Side-chain swaps in a minibinder against chitooligosaccharide deacetylase

The target is chitooligosaccharide deacetylase from Azorhizobium caulinodans, with this sequence: MSVLGQAARITQNQSSIYITFDDGPHPSVTPAVCEILREHSALATFFQIGRFAKEYPSISRQCQLDGHAIGNHTFDHPNLQDRAGEEVEYQISSAQKCLEHICGRGFVRHFRAPYGAWSTQILNVVNKIGLRPVSWSVDPRDWEAPRIENLINEILDNARPGSIILLHDGCPPDEAAMWDVRGGRAQTLAALRYVVPALQARGFALQPLP

The starting design is a helical minibinder of 90 residues: MSEREFRREFFRELFREVEESFDDDDEGMIPRIADKVEERQEEFAEEMAEEGKLSEEQLERIRAMLRDRELMRSLIEAVLIEVAERRRRR

The site on the target is mostly helical. It offers nonpolar surface at I148, I152, L156, A190, Y194 and A201, polar groups at N153 and Q187, and charges at E39, E149, D157 and R193, while a loop contributes P146 and R147. The binder faces it mainly with helices 1 and 4.

The structures, and every verdict on whether binding rises, falls or holds, are computed rather than measured. Each variant is built on the running best and compared with it, beginning with the starting design.

Variant 1. Q: Does the R7S and V79L variant enhance binding to the target? A: No, it greatly reduces predicted binding, and neither swap is kept. In helix 1, binder R7 forms a salt bridge with target D157, hydrogen-bonds to N153 and lies against L156 and Y194, while binder V79 in helix 4 only grazes target I148. The variant cannot be placed reliably on the target, so its new contacts are unknown. Losing arginine's reach and charge is a plausible cause, but the swaps are not tested apart.

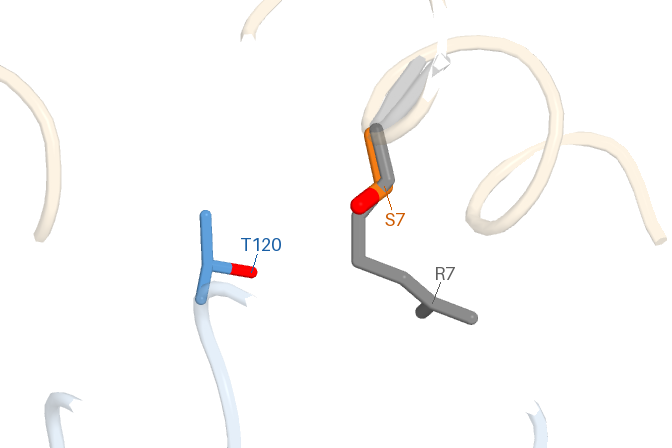
R7S near target T120, with the old binder laid onto the new pose, the old side chain in gray, the new one in orange and the target in blue. Throughout, dashed lines are the polar contacts of just the one model drawn; the text follows the consensus of the predictions, so the two can differ.

Variant 2. Q: Do G28R and L71G cost us anything in binding? A: Yes, some predicted binding is lost, and the starting design stays. Binder L71 in helix 4 rests against target R193 and Y194, whereas glycine hardly reaches R193. Binder position 28 in helix 2 makes no lasting contact in either form. Glycine may both remove useful packing and loosen the helix, though G28R could share the blame.

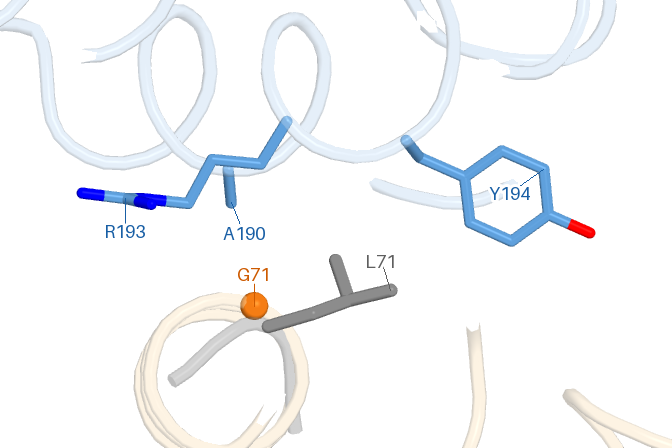
L71G with target A190, R193 and Y194.

Variant 3. Q: Does R86E improve binding to the target? A: Yes, predicted binding improves, and this becomes the running best. Binder R86 in helix 4 holds a positive charge close to target R147. Glutamate turns that likely repulsion into a salt bridge, which probably explains the gain.

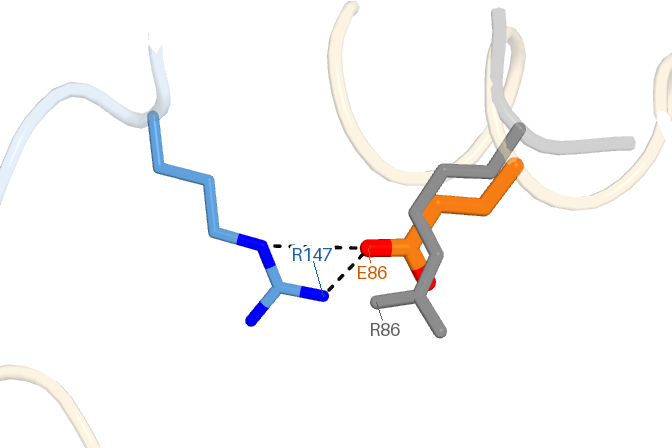
R86E with target R147.

Variant 4. Q: What happens to binding when the binder carries V79L and E86Y? A: Binding is predicted to deteriorate sharply, so both swaps are dropped. Binder L79 sits more fully against target I148 than valine does, but binder Y86 gives up the salt bridge to target R147 and finds no replacement. Contacts also shift elsewhere, with binder F15 leaving target R147 and binder R61 leaving target A201. The lost charge and the larger leucine could each contribute.

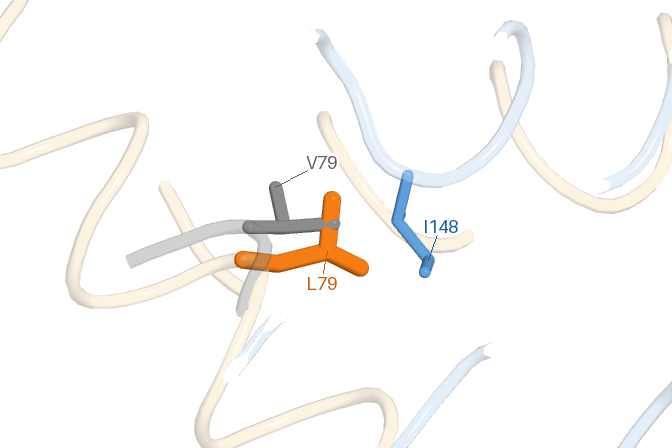
V79L with target I148.

Variant 5. Q: Does F11W reduce binding to the target? A: Yes, it greatly reduces predicted binding, and phenylalanine stays. Binder F11 in helix 1 nestles among target I148, E149, I152 and Y194. Tryptophan keeps all but Y194, and elsewhere binder R4 and A78 lose their packing against target D157 and Q187, respectively. The larger ring probably fits this space poorly and shifts how the binder sits.

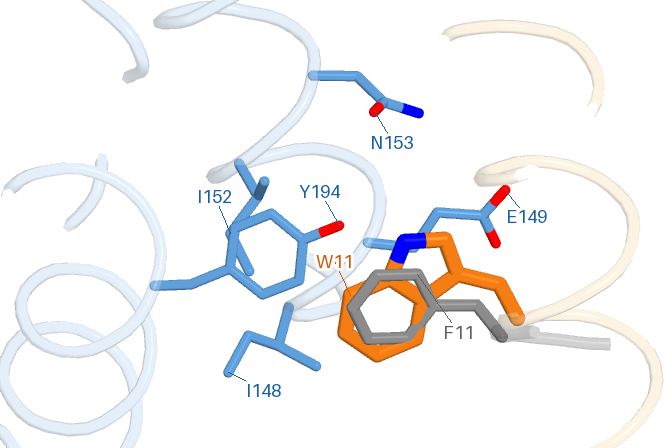
F11W with target I148, E149, I152, N153 and Y194.

Variant 6. Q: Does the F11Q variant enhance binding? A: No, predicted binding falls steeply, and the swap is discarded. With polar glutamine replacing the ring that faces target I148 and I152, no trustworthy bound arrangement emerges. Together with F11W, this suggests that binder position 11 needs both nonpolar character and a size close to phenylalanine's.

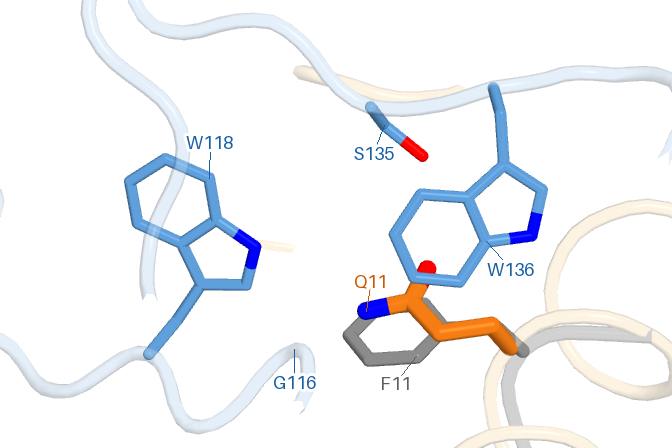
F11Q, with the old binder laid onto the new pose, near target G116, W118, S135 and W136.

Variant 7. Q: Does E86W cost us anything in binding? A: Yes, modelled binding weakens, so glutamate remains. Tryptophan merely brushes target R147, where binder E86 makes a salt bridge, and binder R7 and F11 also lose some packing. Of the residues tried here, only glutamate complements the target's positive charge, and aromatic bulk seems a poor substitute.

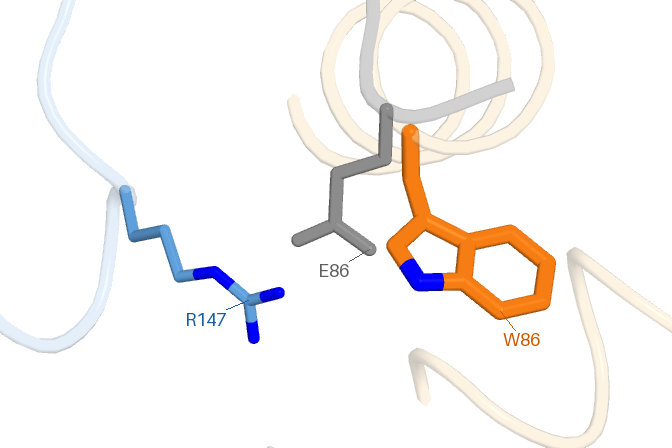
E86W with target R147.

Variant 8. Q: Does L71E improve binding to the target? A: No, it makes predicted binding far worse, and leucine stays. Binder L71 lies against target R193 and Y194, so an acid might seem a natural partner for the arginine, yet the variant has no dependable placement. As with the glycine variant, the likely lesson is that this position needs nonpolar packing. Burying a charge is generally costly.

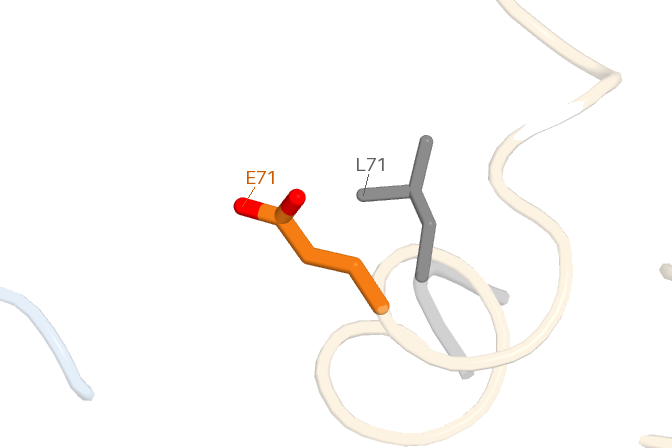
L71E, with the old binder laid onto the new pose and no target residue close enough to draw.

Variant 9. Q: What happens to binding when the binder carries E82Y? A: Binding is expected to stay about level, and the running best is unchanged. Binder E82 in helix 4 touches target R147 and I148 and hydrogen-bonds to Q187 and the I148 backbone. Tyrosine instead leans on target P146 and R147, and binder E86 loses its salt bridge. New packing, including binder L75 against target A190, may offset the lost polar contacts.

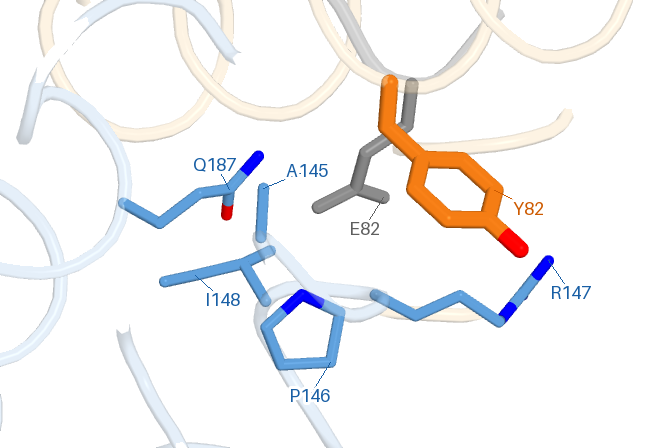
E82Y with target A145, P146, R147, I148 and Q187.

Variant 10. Q: Do A78K and E85Q reduce binding? A: Yes, they reduce predicted binding, and neither is carried forward. In helix 4, binder K78 keeps alanine's contacts with target I148 and Q187 and adds a hydrogen bond to Q187, while binder Q85 loses glutamate's salt bridge to target R182. Binder R4, F11 and F15 lose some packing too. Either crowding by lysine or the missing bridge might outweigh the new hydrogen bond.

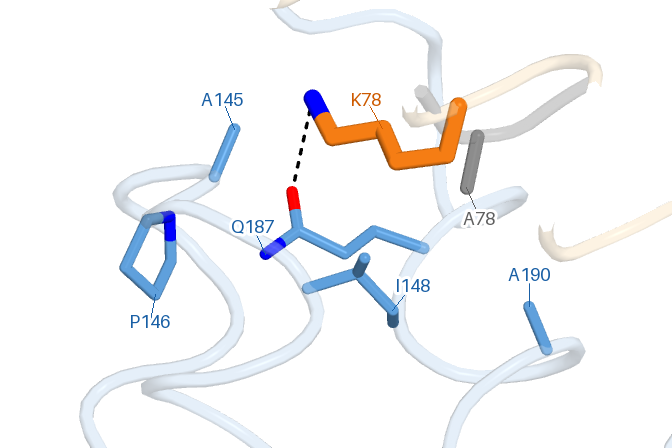
A78K with target A145, P146, I148, Q187 and A190.

Variant 11. Q: Does the R61S and E85W variant enhance binding? A: No, computed binding is essentially unaltered, and the swaps are not kept. In helix 3, binder S61 loses arginine's contact with target A201, while binder W85 trades the salt bridge with target R182 for packing against V181. Binder E86 also loses its bridge, but binder E3 gains one with target R202. These gains and losses may roughly cancel.

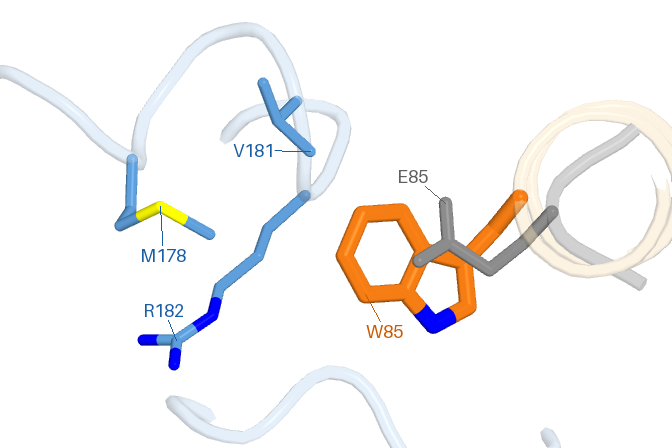
E85W with target M178, V181 and R182.

Variant 12. Q: Do L75M and E82D cost us anything in binding? A: No cost is predicted; binding holds, and the running best stays as it is. In helix 4, binder M75 settles against target I148, I152, A190 and Y194, which leucine only skims. Binder D82 keeps glutamate's hydrogen bonds but loses its packing with target I148. The fuller contact from methionine brings no net gain, perhaps because of losses such as the salt bridge from binder E70 to target R193.

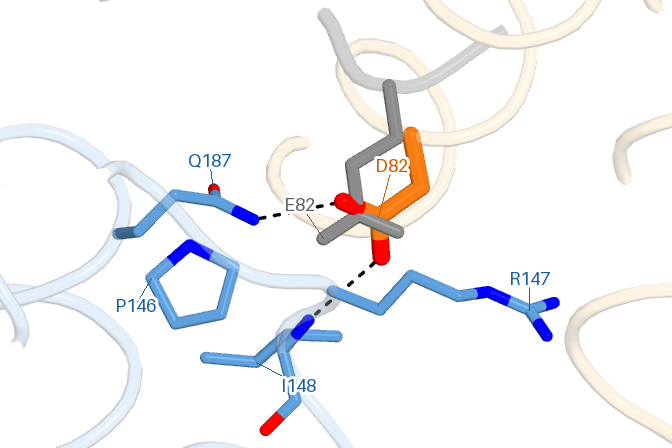
E82D with target P146, R147, I148 and Q187.

Variant 13. Q: Do E70K and E82D improve binding? A: Yes, predicted binding improves, and both swaps enter the running best. Binder E70 in helix 4 pairs with target R193 but also sits near the negative E39. Lysine forms a salt bridge with target E39 and still lies along R193. Binder D82 again preserves the hydrogen bonds, and binder L75 gains packing with target Y194. Since E82D also appears in the neutral variant 12, the charge reversal is the likelier contributor, but neither swap is tested alone.

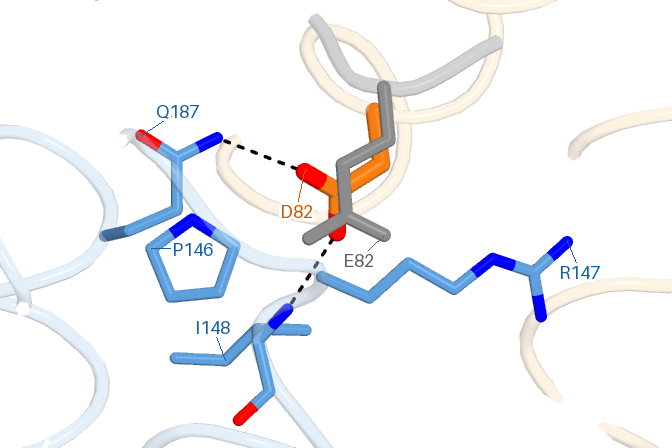
E82D beside target P146, R147, I148 and Q187.

Variant 14. Q: What happens to binding when the binder carries F6W and F15N? A: Binding is predicted to improve slightly, making this the running best. In helix 1, binder W6 lightly touches target Y194, whereas F6 has no lasting contact. Binder N15 replaces phenylalanine's packing against target R147 and I148 with a hydrogen bond to R147, while binder F11 and A78 lose some packing. A polar partner may suit that arginine, but the small gain belongs to the pair.

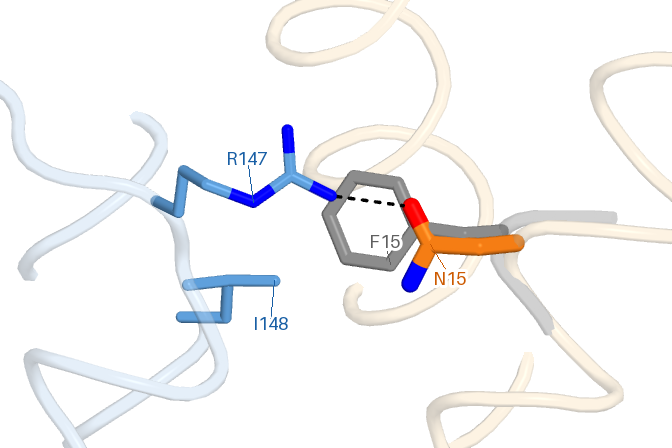
F15N with target R147 and I148.

Variant 15. Q: Do D25P and Q41A reduce binding? A: No, predicted binding holds, though neither swap is adopted. Binder position 25 is in a loop and position 41 is in helix 2, and neither engages the target steadily before or after. That probably explains the level result, despite a new contact between binder I81 and target Q187.

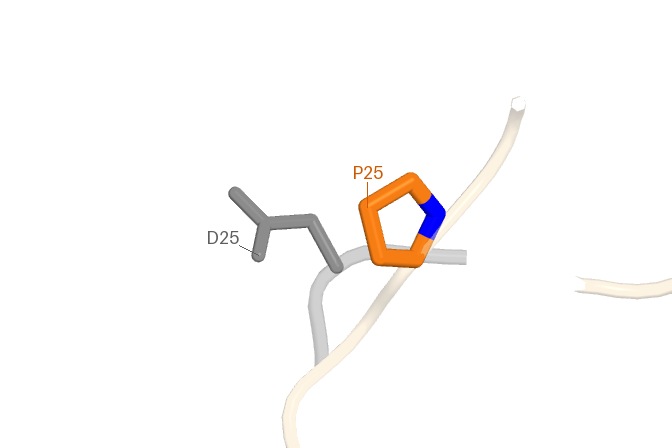
D25P, with no target residue close enough to draw.

The overall best is variant 14, which carries F6W, F15N, E70K, E82D and R86E. It is predicted to bind far better than the starting design, and its interface is modelled with confidence.

Its sequence is: MSEREWRREFFRELNREVEESFDDDDEGMIPRIADKVEERQEEFAEEMAEEGKLSEEQLERIRAMLRDRKLMRSLIEAVLIDVAEERRRR

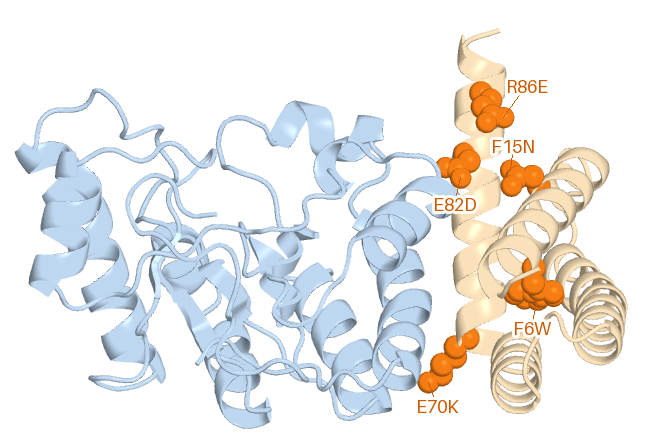
The whole final complex, with the target in pale blue, the binder in pale orange and side chains that differ from the start as orange spheres.

For this target, the predictions favor a nonpolar center of the proper size: phenylalanine at binder position 11 against target E149 and I152, and leucine at binder position 71 against target R193 and Y194. Around it they favor complementary charges, with binder R4 and R7 facing target D157, binder K70 facing target E39, and binder E86 facing target R147. At binder position 82, either acid hydrogen-bonds to target Q187 and the I148 backbone, although tyrosine is tolerated. Binder W6 and N15 together add a little.

The predictions argue against tryptophan or glutamine at binder position 11, an acid at 71, and arginine or a bulky aromatic at 86. R7S, L71G, A78K and V79L also deserve caution, although the evidence against them comes only from paired swaps.